Target: Hpt domain-containing protein from Desulfobacterales: MKQTITVKSKIKKFIPQFLENTKNDIELLKKSLQAKNYDEIHRNAHSMKGYAKPFGFGYLGELAAQLQQAAKDQAFEDAESLIEELDEYYDNIEIVYS
Starting binder, a nanobody numbered sequentially along its chain: QVQLQESGGGLVQAGGSLRLSCAASGGTLSLYVMAWFRQAPGKAREFAAGINTFLKLTDYEDSVKGRFTISRDNAKNTMYLQMNSLKPEDTAVYYCAASENKLPLEFSDEENYDYWGKGTQVTVSS

The two are predicted to dock like this:
């Protein structure tokens, strides 16, 4: 269940901000789902898809892309499952620096 | 062509506040990375604050951390620097700089910036 992510040492100083931003975005996704605010889920997922890959978090970006589509389709159960998976992924991150 | 215009400089007493603005106009390019640099008389230009709106990152020079806040209004394509608790050593010409790069960059490296404003004077009196 551990998700080992290799991050370039030159961006190490930004990783704390990235992790905090990601945690806050996941919490916002949970609130938006409860409110059935699919426009906000879509916007937030689009943003997460954009910022995840440059930090080396490709799978996070893939989950965000799937969530973006689920929001477009207004598919509540799919969005709920993807947000839960995002949360679990976040909790299991292990970072190694190269 | 992209042009950066600073405003909001002026004379202020120590302990006071100023808010600088940098409006970007021209061109068709997205400016993801923007920063404020400053140059005091007789000194090299130094980094003050930077923001990457694509990656949601900010950074500050240690001497201004906690006193300065960088922000950006993407709808207006305008960056701001809120400067609180100003000190005489904050006296400088403040320059807005911008880059099209989306990737993590060292904000303090002037070579990372493609566009520069003409600067705005900030003077903090004792």
């Amino acid at each position: 269940m551990k998700q080992t992510i290799t991050v370039k040492s030159k961006i190490k100083k930004f990783i704390p901000q990235f992790l905090e931003n990601t945690k806050n975005d996941i919490e916002l996704l949970k609130k938006s789902l409860q409110a059935k605010n699919y426009d906000e889920i879509h916007r937030n997922a689009h943003s997460m898809k954009g910022y995840a890959k440059p930090f080396g978090f490709g799978y996070l970006g893939e989950l965000a892309a799937q969530l973006q589509q689920a929001a477009k389709d207004q598919a509540f159960e799919d969005a709920e499952s993807l947000i839960e998976e995002l949360d679990e992924y976040y909790d299991n991150i292990e970072i190694v620096y190269s | 062509q992209v042009q950066l215009q600073e405003s909001g400089g002026g004379l202020v007493q120590a302990g006071g506040s100023l808010r600088l603005s940098c409006a970007a106009s021209g061109g068709t390019l997205s400016l993801y990375v923007m920063a404020w640099f400053r140059q005091a008389p007789g000194k090299a230009r130094e980094f003050a604050a930077g923001i990457n709106t694509f990656l949601k990152l900010t950074d500050y020079e240690d001497s201004v951390k906690g006193r300065f806040t960088i922000s950006r209004d993407n709808a207006k394509n305008t960056m701001y620097l809120q400067m609180n608790s100003l000190k005489p050593e904050d006296t400088a010409v403040y320059y807005c700089a911008a880059s099209e790069n989306k990737l993590p960059l060292e904000f303090s490296d002037e070579e990372n910036y493609d566009y520069w404003g003409k600067g705005t004077q900030v003077t903090v009196s004792s």

Every structure here, and every verdict on whether a change helps or hurts binding, is a computer prediction that no measurement has confirmed.

## Trial 1: D59W

The template, meaning the best design so far, is the starting nanobody. Its Asp59, in CDR2, forms a salt bridge with the target's Lys13. This substitution puts a large aromatic ring there instead. Is the D59W mutant predicted to be better, worse, or the same as the template for binding the target?

Result: Worse, by a large margin in the prediction, so the template stays. The model finds no reliable placement for the mutant on the target. A likely reason is that Trp59 has no negative charge to offer Lys13.

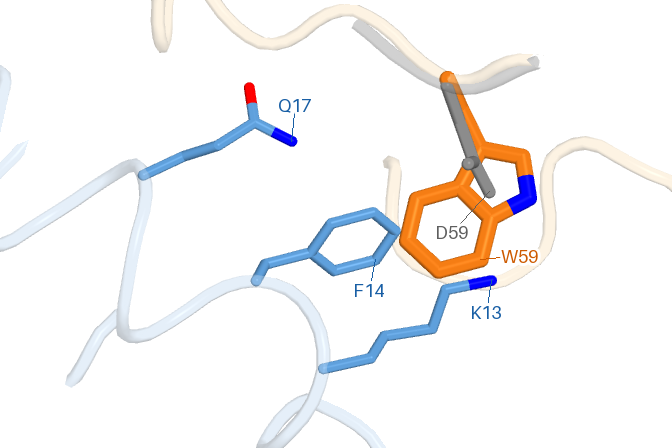
D59W, with the old Asp59 in gray, the new Trp59 in orange and the target's Lys13, Phe14 and Gln17 in blue, the mutant laid onto the earlier pose. Here and below, any dashes link polar atoms that lie close in one sampled model; a bond that most other predictions lack is treated as absent in the text.

## Trial 2: L55Q

Leu55, also in CDR2, lies against three target residues: Tyr51, Pro54 and Phe55. The substitution keeps a mid-sized side chain but makes it polar. Is L55Q predicted to be harmful or helpful?

Result: Harmful, apparently, and strongly so; the template is unchanged. Gln55 keeps only the contact with the target's Phe55, although the binder's Pro104 now reaches that residue too. A polar amide is probably a poor match for this greasy patch.

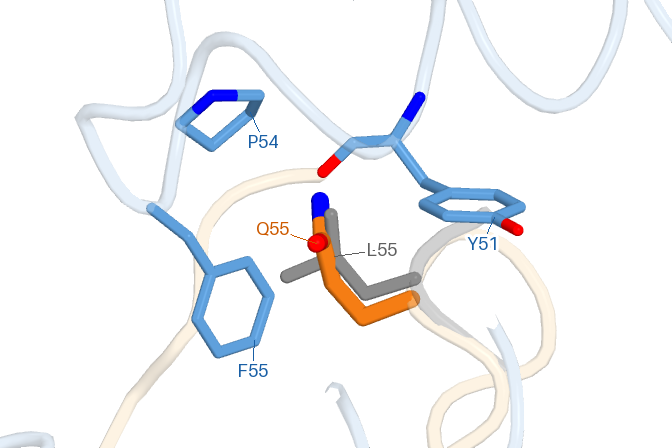
L55Q beside the target's Tyr51, Pro54 and Phe55.

## Trial 3: P104Q

Pro104 sits in CDR3 and packs on the target's Ile11. The substitution swaps a rigid, nonpolar residue for a flexible, polar one. Is the P104Q mutant predicted to strengthen or weaken binding to the target?

Result: Predicted to strengthen it, so P104Q joins the template. Gln104 itself makes no steady contact with the target. Next door, Leu105 gains the target's Phe14, while Glu106 loses its salt bridge with Lys13. The gain may come from Leu105 settling better, but the contacts don't settle the matter.

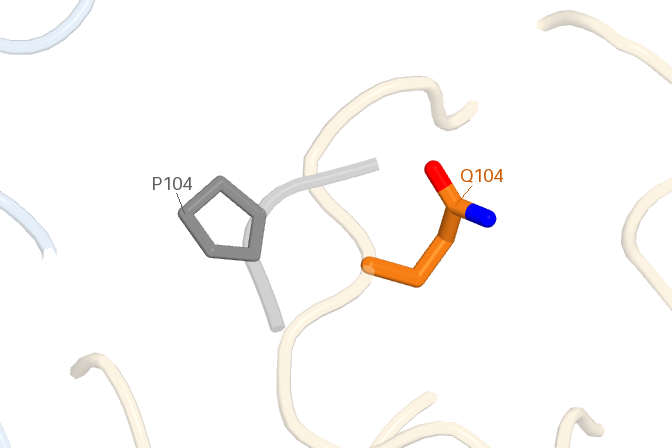
P104Q, with the old binder laid onto the new pose; no target residue is close enough to be drawn.

## Trial 4: L105F

In the new template, Leu105 of CDR3 touches the target's Ile11 and Phe14. The substitution trades it for a larger, aromatic side chain. Is the L105F mutant predicted to be a stronger binder?

Result: Yes, stronger by prediction, and L105F is carried forward. Phe105 keeps both contacts and adds the target's Lys10. The extra nonpolar surface is the likely benefit.

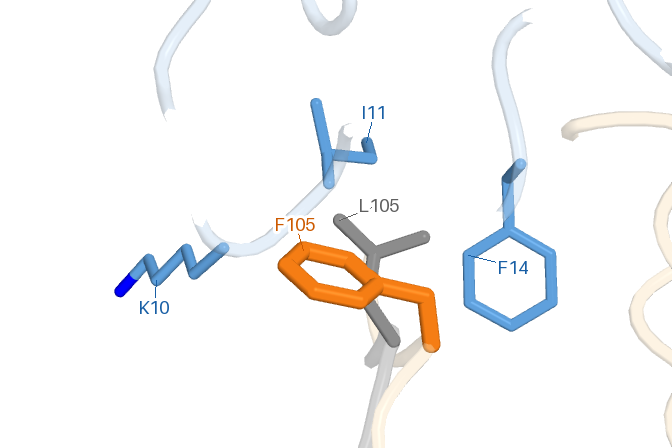
L105F beside the target's Lys10, Ile11 and Phe14.

## Trial 5: L57V

Leu57 in CDR2 packs against the target's Phe14, Gln17 and Phe55. Valine is just as nonpolar, but shorter. For predicted binding to the target, is the L57V mutant an upgrade or a downgrade?

Result: A downgrade, and a large one in the prediction; the template stays. The complex no longer resolves into a trustworthy pose. Valine's smaller side chain may fill this spot too poorly.

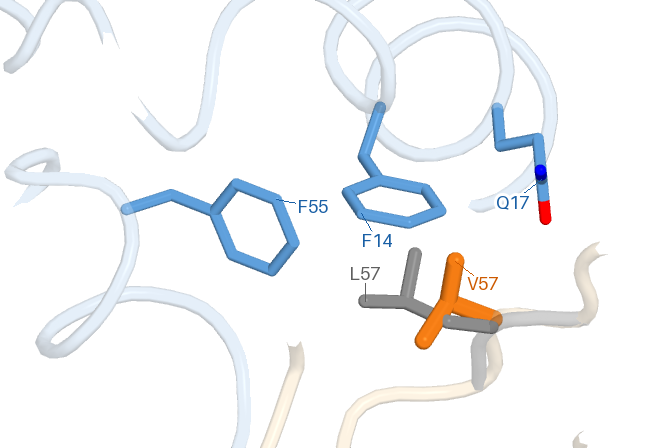
L57V laid onto the earlier pose, with the target's Phe14, Gln17 and Phe55.

## Trial 6: D59G

Back to Asp59, which in the current template holds its salt bridge with the target's Lys13 and also packs on Phe14. Glycine removes the side chain altogether. Should the D59G mutant be considered a predicted downgrade from the template?

Result: Yes, a downgrade, far below the template, which is kept. Again the model can't place the binder with confidence. Glycine, like tryptophan before it, leaves Lys13 without its charged partner.

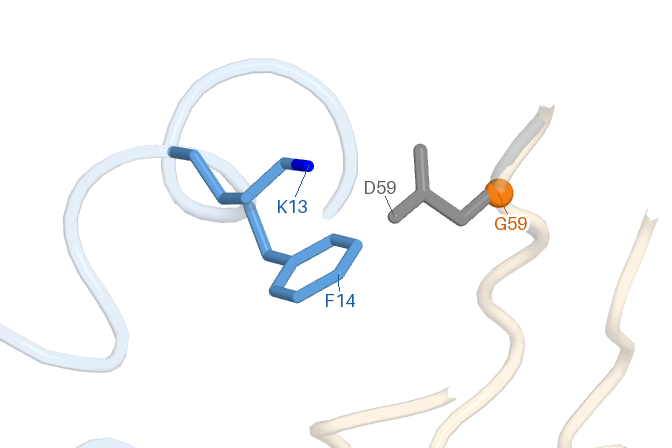
D59G laid onto the earlier pose, with the target's Lys13 and Phe14.

## Trial 7: L57N

Leu57 still touches the target's Phe14, Gln17 and Phe55. This time the substitution brings in a polar side chain. Is the L57N mutant predicted to be better, worse, or the same as the template?

Result: Worse, and by a wide margin in the prediction, so nothing is carried forward. The binder sits differently on the target, and Asn57 touches only Phe14. Asparagine is both smaller and more polar than leucine, and either property could be to blame.

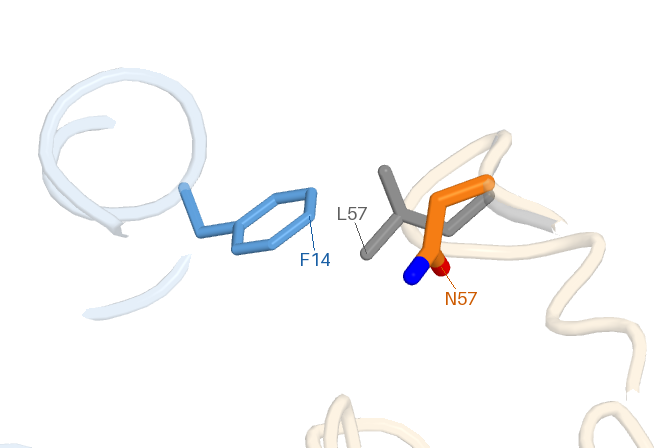
L57N, with the old binder laid onto the new pose, near the target's Phe14.

## Trial 8: F54I

Phe54, in CDR2, packs on the target's Gly50. The substitution replaces its ring with a smaller, branched nonpolar side chain. Is F54I predicted to be harmful or helpful?

Result: Neither, apparently; the prediction is about level, and the template keeps Phe54. Ile54 makes only faint contact with the target's Gly50 and Tyr51. The ring seems to contribute little here.

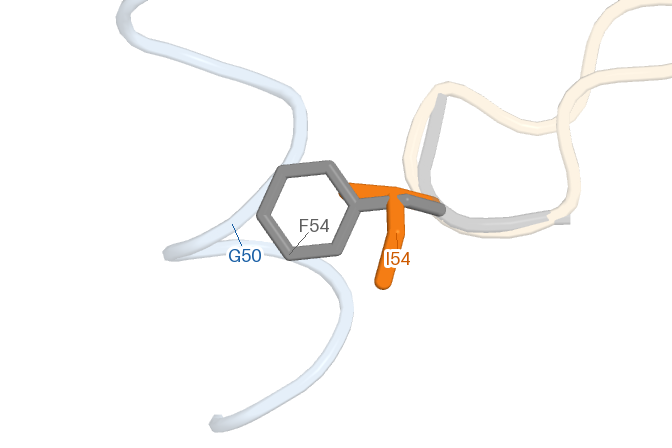
F54I beside the target's Gly50.

## Trial 9: F54Q

The same Phe54, still resting on the target's Gly50, now gives way to a polar side chain. Is the F54Q mutant predicted to strengthen or weaken binding to the target?

Result: Neither; predicted binding stays about the same, and so does the template. Gln54 has only a light touch on the target's Gly50 and Tyr51. With so little contact at stake, polarity appears to matter little.

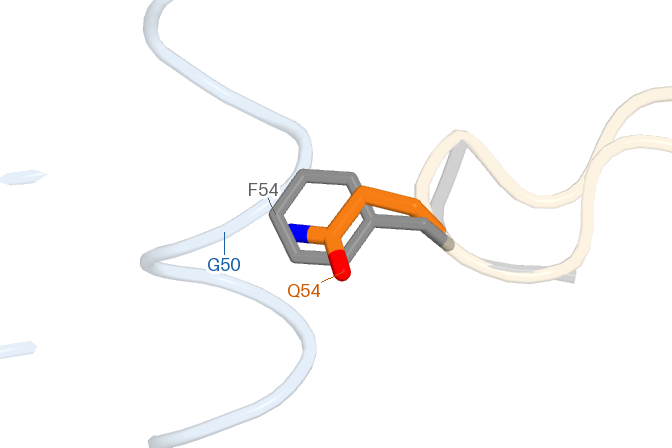
F54Q beside the target's Gly50.

## Trial 10: D59S

Asp59 pairs with the target's Lys13 and packs on Phe14. Serine is small and polar, but uncharged. Is the D59S mutant predicted to be a stronger binder?

Result: No, it's a much weaker binder by prediction, and the template stands. No dependable pose emerges. Polarity alone doesn't seem to replace the negative charge facing Lys13.

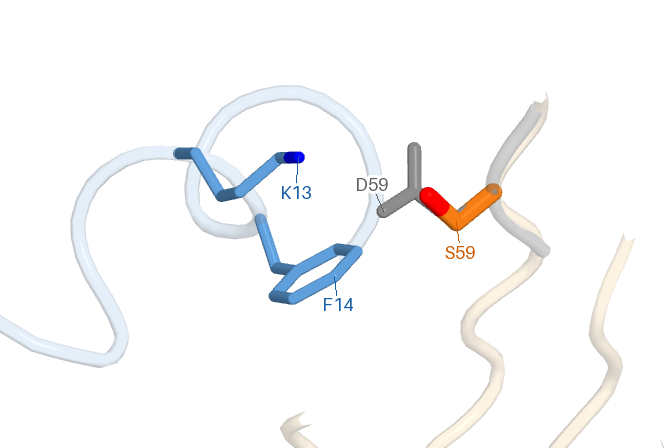
D59S laid onto the earlier pose, with the target's Lys13 and Phe14.

## Trial 11: L55M

Leu55 now packs on the target's Pro54 and Phe55. Methionine is also nonpolar, but longer and unbranched. For predicted binding to the target, is the L55M mutant an upgrade or a downgrade?

Result: A downgrade in the prediction, though not as severe as L55Q; Leu55 remains in the template. Met55 touches the same two target residues, so the contacts don't explain the loss. Leucine's shape may simply suit the patch better.

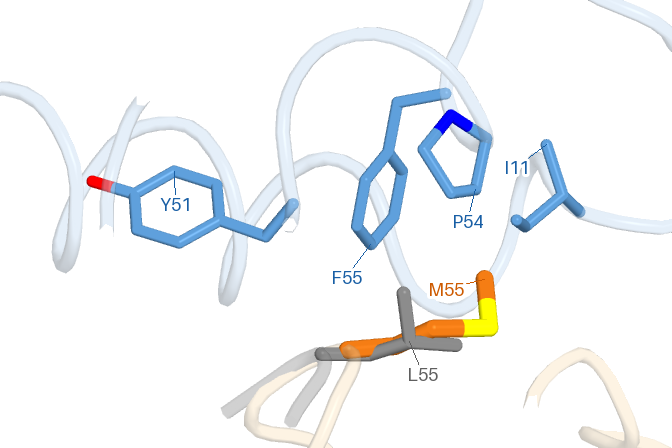
L55M beside the target's Ile11, Tyr51, Pro54 and Phe55.

## Trial 12: D59H

The substitution places an imidazole ring where Asp59 meets the target's Lys13 and Phe14. Should the D59H mutant be considered a predicted downgrade from the template?

Result: Yes, a steep downgrade, and the template is untouched. The predicted complex loses its confident arrangement. Histidine is neutral or positively charged, so it can't replace aspartate's attraction to Lys13.

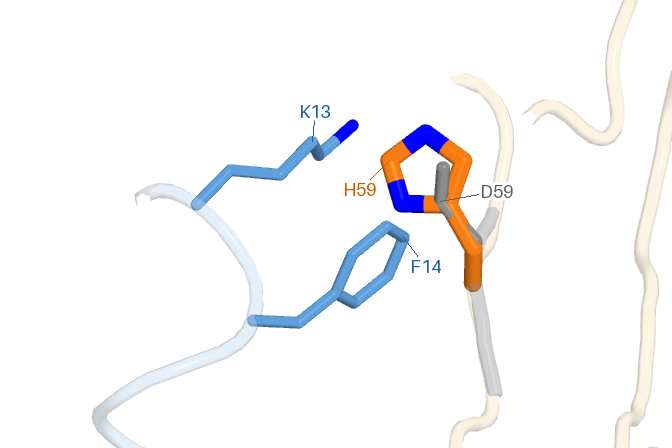
D59H laid onto the earlier pose, with the target's Lys13 and Phe14.

## Trial 13: F105R

Phe105, gained earlier in CDR3, packs on the target's Lys10, Ile11 and Phe14. Arginine is long and positively charged. Is the F105R mutant predicted to be better, worse, or the same as the template?

Result: Worse, by a large predicted margin; Phe105 stays. The model can't settle on a pose. A positive charge is likely unwelcome beside Lys10 and among nonpolar neighbors.

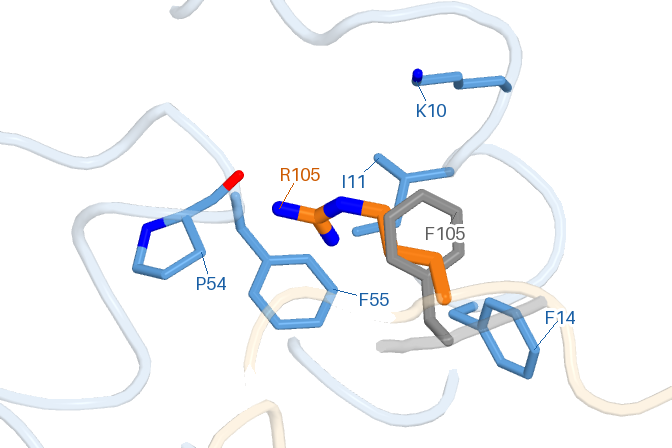
F105R laid onto the earlier pose, with the target's Lys10, Ile11, Phe14, Pro54 and Phe55.

## Trial 14: K56G

Lys56 in CDR2 does several jobs: its backbone hydrogen-bonds to the target's Asn21, its side chain forms a salt bridge with Asp25, and it packs on Asn21 and Tyr51. Glycine keeps only the backbone. Is K56G predicted to be harmful or helpful?

Result: Harmful, apparently, and severely; the template is retained. The prediction yields no convincing pose. Losing the whole side chain, with its packing and its charge, is the probable cause.

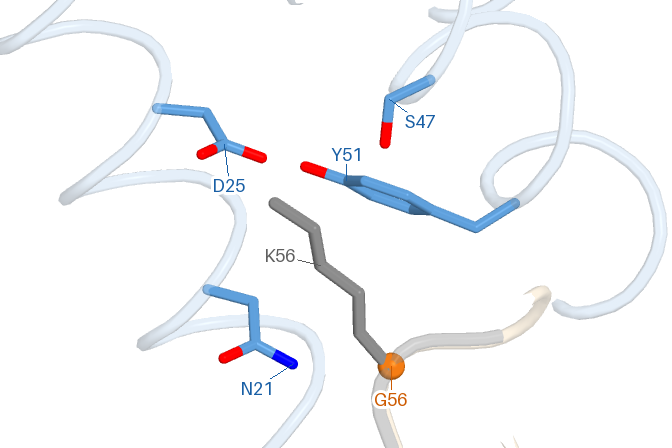
K56G laid onto the earlier pose, with the target's Asn21, Asp25, Ser47 and Tyr51.

## Trial 15: L103E

Leu103 in CDR3 packs on the target's Pro54. The substitution exchanges a nonpolar side chain for a negatively charged one. Is the L103E mutant predicted to strengthen or weaken binding to the target?

Result: Predicted to strengthen it, and L103E enters the template. Glu103 still packs on Pro54. Meanwhile, the binder's Phe105 gains the target's Pro54 and Phe55 and gives up Lys10. That shift may account for the improvement.

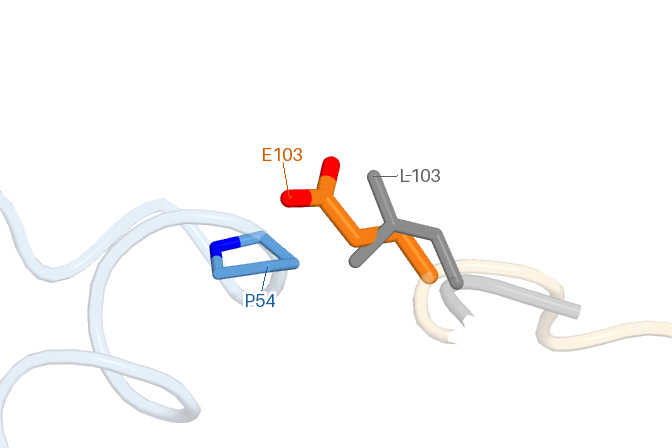
L103E beside the target's Pro54.

## Trial 16: K56M

Lys56 still has its backbone hydrogen bond to the target's Asn21, its salt bridge with Asp25 and its packing on Asn21 and Tyr51. Methionine is long too, but uncharged. Is the K56M mutant predicted to be a stronger binder?

Result: No, it binds about as well in the prediction, and the template keeps Lys56. The salt bridge disappears and the binder's Leu55 loses Tyr51, but Met56 keeps the backbone bond and the packing. Side-chain bulk may count for more than charge here.

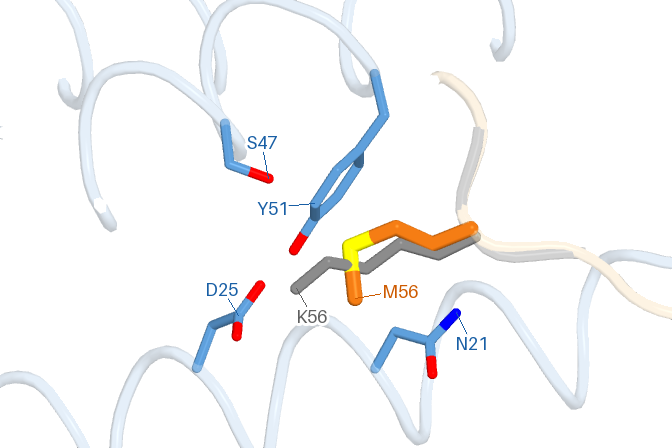
K56M beside the target's Asn21, Asp25, Ser47 and Tyr51.

## Trial 17: F105L

Phe105 now packs on four target residues: Ile11, Phe14, Pro54 and Phe55. The substitution restores the original leucine in the improved template. For predicted binding to the target, is the F105L mutant an upgrade or a downgrade?

Result: A downgrade by prediction, so Phe105 stays. Leu105 holds Ile11 and Phe14 but loses Pro54 and Phe55, probably because it is smaller than phenylalanine.

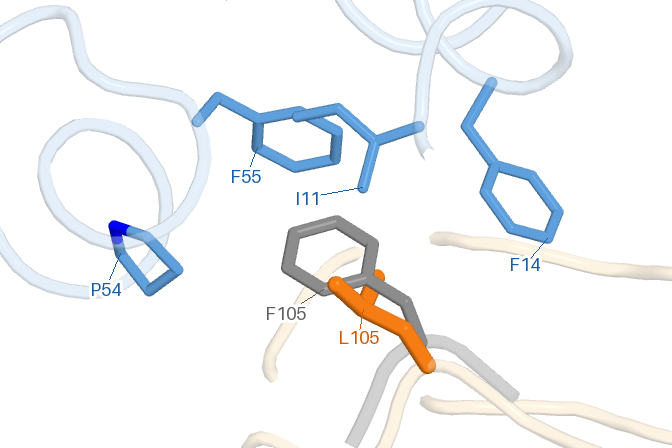
F105L beside the target's Ile11, Phe14, Pro54 and Phe55.

## Trial 18: F54V

Phe54 packs on the target's Gly50, and valine offers a much smaller nonpolar side chain. Should the F54V mutant be considered a predicted downgrade from the template?

Result: No, essentially a lateral move, and the template doesn't change. Val54 only grazes the target's Gly50 and Tyr51, in line with a position that asks for little.

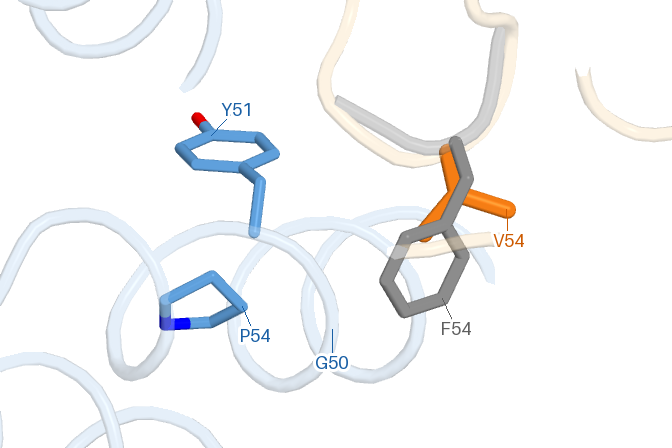
F54V beside the target's Gly50, Tyr51 and Pro54.

## The best design

The overall best is the template carrying P104Q + L105F + L103E, predicted to bind far better than the starting nanobody.

Final binder: QVQLQESGGGLVQAGGSLRLSCAASGGTLSLYVMAWFRQAPGKAREFAAGINTFLKLTDYEDSVKGRFTISRDNAKNTMYLQMNSLKPEDTAVYYCAASENKEQFEFSDEENYDYWGKGTQVTVSS

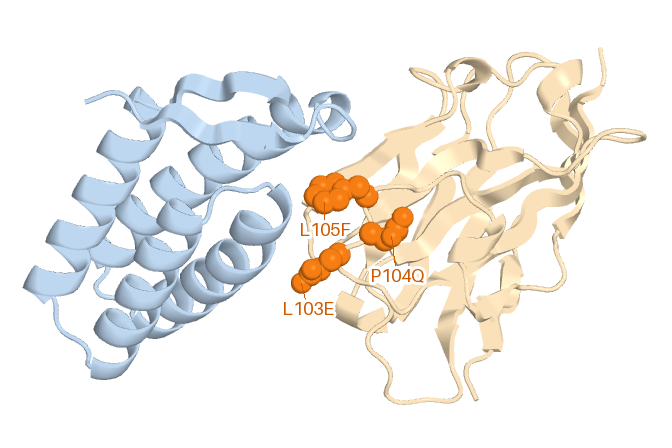
The whole final complex, target in pale blue and binder in pale orange, with the side chains that differ from the start as orange spheres.

## What this target wants from a binder

The predictions favor a binder that sets nonpolar side chains against the target's Ile11, Phe14, Pro54 and Phe55, with a negative charge facing Lys13.

In CDR2, keep Asp59: all four replacements lacked its negative charge, and all fared far worse. Keep Leu57 too, since both a shorter nonpolar side chain and a polar one were heavily penalized. Leu55 is the best of the three residues tried there, with glutamine costing much more than methionine. Position 56 seems to need a substantial side chain: methionine matches lysine, while glycine fails badly. Position 54 is forgiving, so it could be changed for other reasons.

In CDR3, position 105 favors a large aromatic side chain. Phenylalanine beats leucine in two different templates, and arginine is one to avoid. Glutamine at 104 and glutamate at 103 each help in the predictions, but only one replacement was tried at each, and the contacts give only a partial explanation. Treat those two as useful observations, not rules.